Nanobody substitutions against a DnaD domain-containing protein

The target is a DnaD domain-containing protein from Bacillaceae, and the sequence used may be just one domain of it. The binding site is a largely helical surface where hydrophobic side chains lie among polar groups and short loops. The binder is a 126-residue nanobody.

Target sequence: MEKLEDYICRLSSKGFRLGEEAIGFIYFGKQLTSAPDWIVNIALENTLKAQKRFDGGFYISLLETLVNGKVSNRKEANQLMKEHGLQVS

Starting nanobody: EVQLVESGGGVVQPGGSLRLSCAASGFASSRNSVYWYRQAAGIERELIASISGRGNIAYVKSVKGRFTISRDNSENTMYLQMNSLRAEDTGLYYCAKPDAGRSFGRRLRGDGYFYWGQGTLVTVSS

In silico complex, binder last:
Amino acid sequence: MEKLEDYICRLSSKGFRLGEEAIGFIYFGKQLTSAPDWIVNIALENTLKAQKRFDGGFYISLLETLVNGKVSNRKEANQLMKEHGLQVS
Amino acid sequence: EVQLVESGGGVVQPGGSLRLSCAASGFASSRNSVYWYRQAAGIERELIASISGRGNIAYVKSVKGRFTISRDNSENTMYLQMNSLRAEDTGLYYCAKPDAGRSFGRRLRGDGYFYWGQGTLVTVSS
Repeated sequence: MEKLEDYICRLSSKGFRLGEEAIGFIYFGKQLTSAPDWIVNIALENTLKAQKRFDGGFYISLLETLVNGKVSNRKEANQLMKEHGLQVS
Repeated sequence: EVQLVESGGGVVQPGGSLRLSCAASGFASSRNSVYWYRQAAGIERELIASISGRGNIAYVKSVKGRFTISRDNSENTMYLQMNSLRAEDTGLYYCAKPDAGRSFGRRLRGDGYFYWGQGTLVTVSS
């Protein structure tokens, strides 16, 4: 599983430059929810896909949805997100 | 119906203290995350602190060590104790609750994923 730090670096290399405030918010949400990096990565990825930018409200709502849904893998996370109206690949 | 009502704002001198309250109804604060945001004029809302339903607390750097969030579950109320206030702390303070069960349609705006209070004004004047 990709670590959050490495994922953020990879996003930057692909043109999704996250400012210090956005990065701080991302880690704030991880700390608050105790989410593992792989769930945080899914929440961040789908926030950027859906909003075309980092949106803190969307991110944290999605992160809490995934944590509260107690998903065990990406397939379950994708299914839960589809049930909540997200387009997932 | 989810509602959040902030109170406790006012005018204080630099170095002063205020305690803000966020009275919640329509949900149990003991099972939900609640966030404090602030907004200075002409600037986007800024996250400052949060408490989760499990009692985990997080602060942003600019307020850590000066602000303390707490919760009184018997009153369904969250508090933000603000000490060592500075001019840059001036703004409208909101509490907010994420809507974790809400539909994520592709037309949704980001700020539509929180329930917001109306805010309480804090002015730190020299």

Residues are numbered sequentially along each chain, not by an antibody scheme, and belong to the binder unless marked as the target's. All structures and changes in binding described here are computer predictions, not laboratory measurements. Each design is compared with the parent sequence, the best one up to that point.

1. What does S33A do in CDR1, where the serine hydrogen-bonds to target E64? The design ranks lower than the parent sequence, and the nanobody cannot be placed on the target with confidence. Alanine lacks the hydroxyl that serine offers the glutamate, so losing that bond is the likely cause.

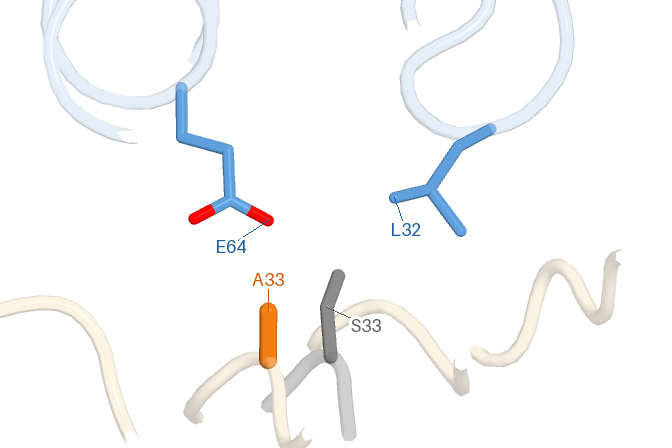
S33A is shown near target L32 and E64, with the old side chain gray, the new one orange and target residues blue. In every panel, a dashed line is a polar contact in that particular model; a bond that most other predictions lack is treated as absent in the text.

2. How does F104P fare in CDR3, where the ring lies against target F58, S61, L62, H84 and L86 and the backbone bonds to that of target H84? It ranks lower, with no reliable binding geometry. Proline has neither an aromatic ring nor a backbone NH, so it probably disturbs both kinds of contact.

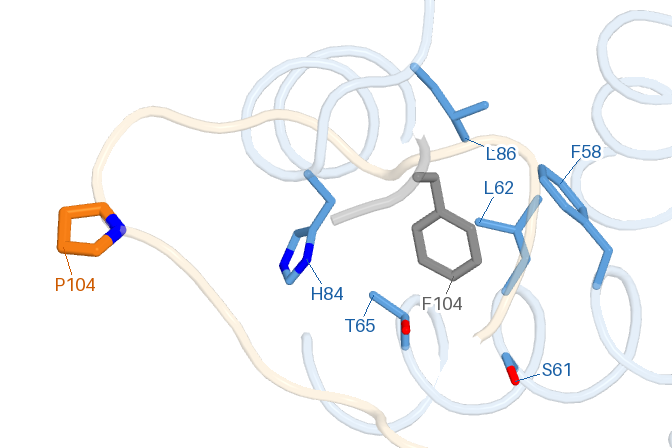
F104P is overlaid on the parent's pose among target F58, S61, L62, T65, H84 and L86.

3. What if S33H puts histidine in place of the CDR1 serine bonded to target E64? This design ranks lower, and its placement is uncertain. Histidine can form hydrogen bonds, but its ring may be too bulky to do so where a small hydroxyl fits.

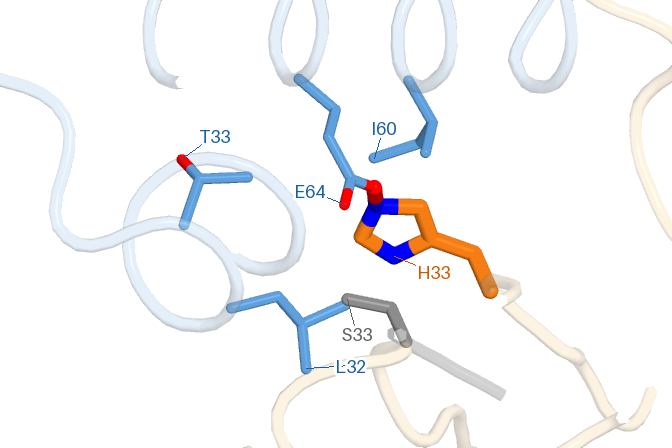
S33H appears with target L32, T33, I60 and E64.

4. What comes of Y35R, at a CDR1 tyrosine that touches target F28, L32 and I60 and hydrogen-bonds to target E64? The result ranks lower and yields no trustworthy complex. Arginine could pair with the glutamate, but its charge probably suits the hydrophobic neighbors poorly, whereas tyrosine serves both.

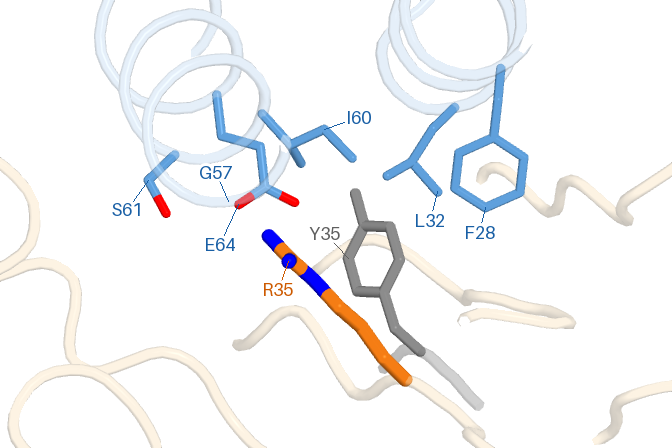
Y35R is drawn with target F28, L32, G57, I60, S61 and E64.

5. Does R106S matter, at a CDR3 arginine with no consistent target contact? The design ranks higher and becomes the parent sequence. Serine makes no consistent contact either, though F104 now reaches target T65 and Y35 loses its contact with target F28. The contacts offer no clear explanation, and an indirect effect on loop shape is one possibility.

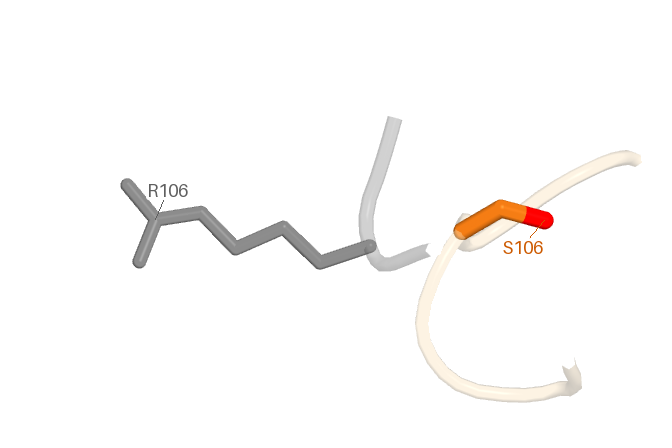
R106S is shown with no target residue near enough to draw.

6. What happens with A58V in CDR2, where alanine rests against target F28, Q31 and L32? It ranks higher, and the substitution is carried forward alongside R106S. Valine touches the same residues, while the I57 backbone loses a hydrogen bond to target Q31. The larger, branched side chain probably fills this mostly hydrophobic patch more snugly.

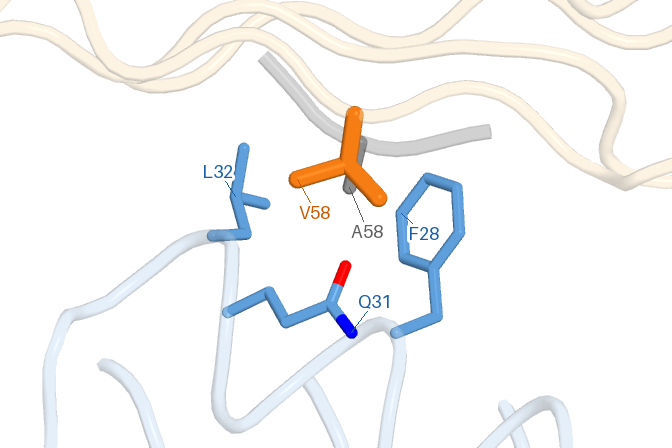
A58V sits beside target F28, Q31 and L32.

7. How does R107W compare, given that this CDR3 arginine touches target A50 and hydrogen-bonds to its backbone? It ranks far lower. Tryptophan lies against target F58 instead, and L108 gains contact with target A50 but loses its backbone bond to target Q51. The new packing apparently cannot replace the polar links holding this part of the loop.

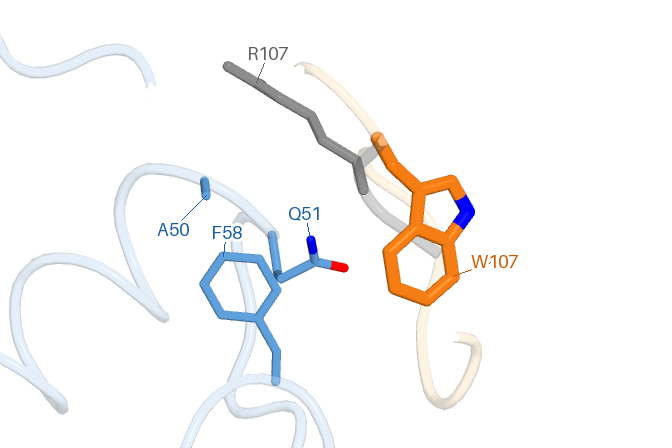
R107W is shown with target A50, Q51 and F58.

8. What follows from R54N, at a CDR2 arginine that only grazes target T33? The design ranks much lower. Asparagine has no lasting target contact, and Y35 gains packing against target E64. These small shifts do not explain so large a drop, though the arginine's charge may contribute from a distance.

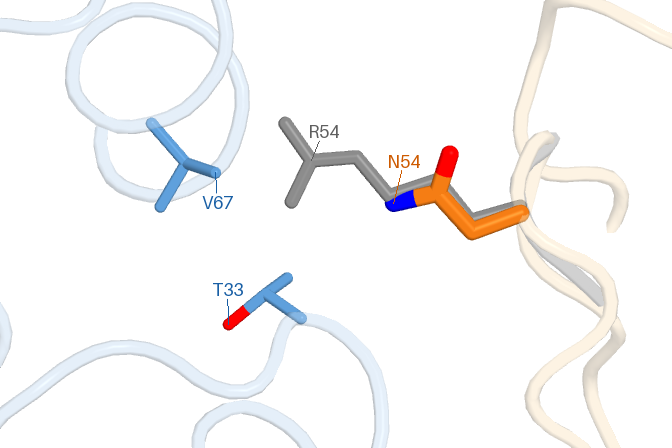
R54N appears with target T33 and V67.

9. What is the effect of Y113D, at a CDR3 tyrosine resting on target F58? This one ranks far lower. Aspartate only brushes target G57, F58 and S61. Although L108 gains contact with target A50, the hydrogen bonds from R107 to target A50 and from the G110 backbone to target D55 disappear. The aromatic ring may therefore both cover hydrophobic surface and brace the loop.

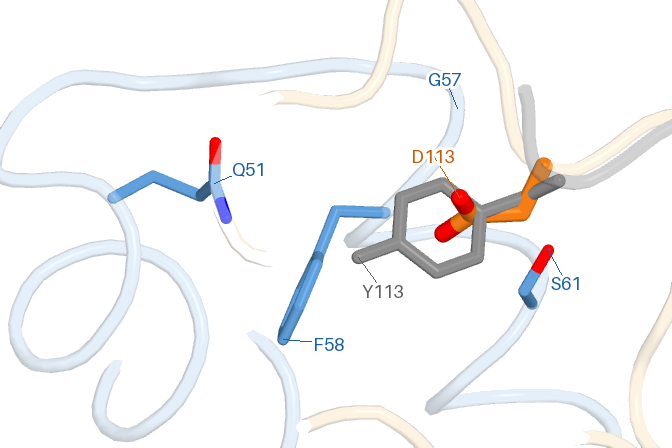
Y113D is drawn with target Q51, G57, F58 and S61.

10. What about V58A+G105A, changing the CDR2 valine against target F28, Q31 and L32 and a CDR3 glycine that skims target H84 and G85? The pair ranks far lower, with no dependable placement. Undoing A58V probably costs packing, as design 6 suggests. Alanine at 105 might also restrict the backbone, but its effect is not tested alone.

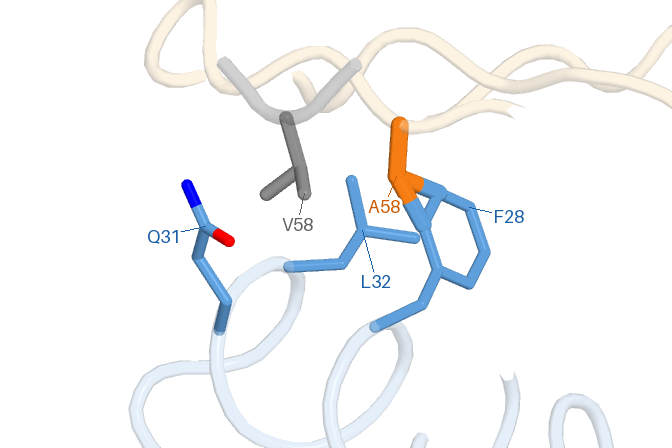
The V58A substitution is shown with target F28, Q31 and L32.

11. How does R54H do, replacing the CDR2 arginine in light contact with target T33? It ranks much lower, and histidine finds no regular partner on the target. Again the contacts leave the drop unexplained. Histidine and asparagine are both shorter than arginine and usually neutral, so reach or charge may matter.

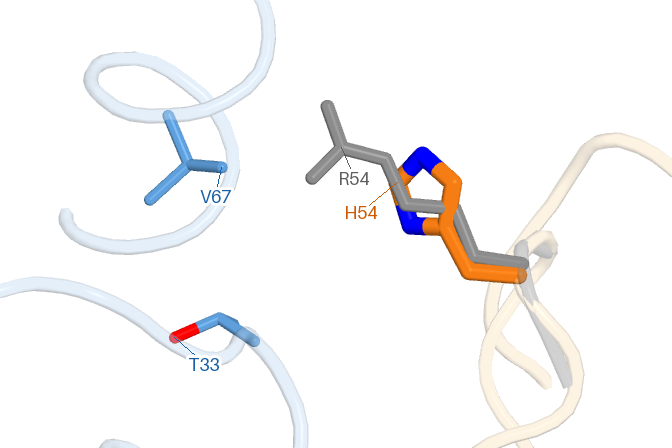
R54H is pictured with target T33 and V67.

12. Where does P98L+S103I stand, when in CDR3 the proline lightly touches target S61 and E64 and the serine grazes target H84 and G85? It ranks far lower. Leucine packs against target S61 and E64, while isoleucine keeps only the serine's glancing contacts. Nothing there explains the loss. A branched residue beside F104 might strain the loop, but neither substitution is isolated.

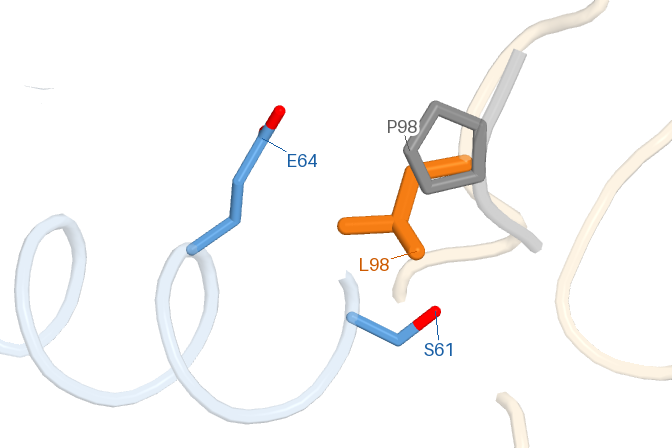
The P98L substitution appears beside target S61 and E64.

13. What does N56I+R107W bring? In CDR2, N56 lies against target L32 and hydrogen-bonds to its backbone and to target S34, while R107 in CDR3 touches target A50 and bonds to its backbone. The design ranks far lower, and its binding geometry is unreliable. Isoleucine cannot make asparagine's side-chain bonds, but R107W already ranks far lower alone, so the share due to N56I is unknown.

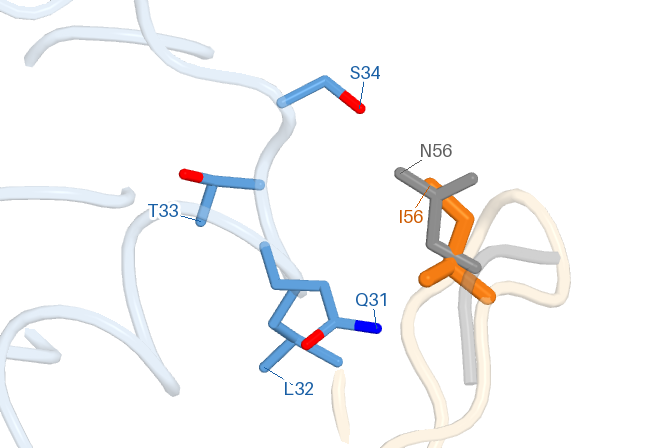
The N56I substitution is drawn with target Q31, L32, T33 and S34.

14. How does F114R turn out, at a CDR3 phenylalanine lying on target G57 and I60? It ranks much lower, and no confident complex emerges. Glycine and isoleucine present a nonpolar surface, which probably accommodates a ring more readily than a charged group.

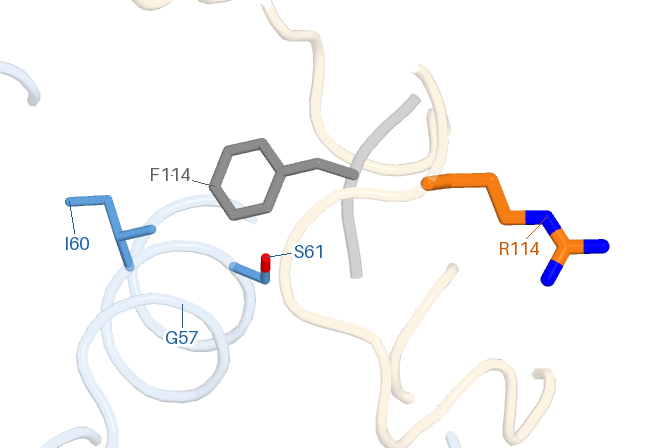
F114R is overlaid on the parent's pose near target G57, I60 and S61.

15. What results from P98L+A100L in CDR3, where proline skims target S61 and E64 and alanine just reaches target H84? The design ranks higher and becomes the parent sequence. L98 settles against target I60, S61 and E64, and L100 brushes target S61, E64, T65, N68 and H84. Y113 gains contact with target S61, while F114 loses target G57 and I60. Broader coverage of the helix may explain the gain. Neither leucine can take sole credit, and comparison with design 12 shows that the substitution accompanying P98L matters.

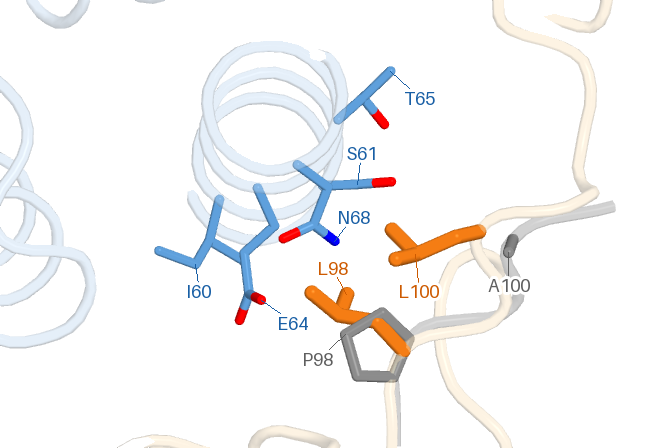
P98L+A100L is shown with target I60, S61, E64, T65 and N68.

16. What does S33A do in this parent sequence, where the CDR1 serine still hydrogen-bonds to target E64? It ranks far lower, with no reliable placement. The substitutions accumulated in CDR2 and CDR3 apparently do not make up for the missing hydroxyl.

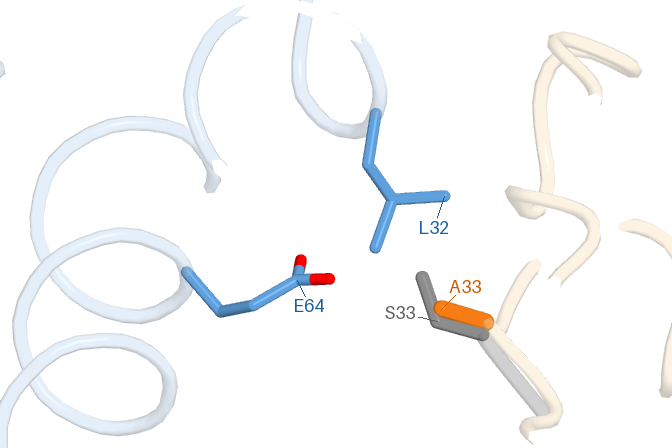
S33A appears beside target L32 and E64.

The best overall is design 15, which carries A58V+P98L+A100L+R106S. It ranks far higher than the starting nanobody, and its interface is predicted with confidence.

Final sequence: EVQLVESGGGVVQPGGSLRLSCAASGFASSRNSVYWYRQAAGIERELIASISGRGNIVYVKSVKGRFTISRDNSENTMYLQMNSLRAEDTGLYYCAKLDLGRSFGSRLRGDGYFYWGQGTLVTVSS

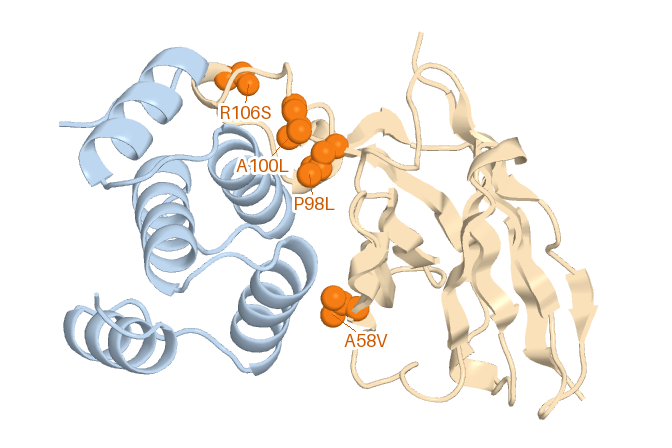
The whole final complex shows the target in pale blue and the binder in pale orange, with side chains that differ from the start as orange spheres.

Against this target, the predictions favor hydrophobic coverage of the helices together with well-placed hydrogen bonds. Target E64 is best served by a small hydroxyl at binder position 33 and a tyrosine at 35. The patch around target F25, F28 and L32 is covered by L47, S50, S52, V58 and V60, with valine preferred over alanine at 58, while N56 supplies hydrogen bonds at its edge.

In CDR3, the predictions favor aromatic rings at 104 and 113 against target F58, arginine at 107, serine over arginine at 106, and leucines at 98 and 100 as a pair. The backbone of F104, G105, L108 and G110 bonds to target H84, G85, Q51 and D55, respectively, so the loop's shape is probably worth preserving. Arginine at 54 is also favored, despite its scant contact. The predictions argue against alanine or histidine at 33, proline at 104, tryptophan at 107, and charged replacements for the rings at 35, 113 and 114.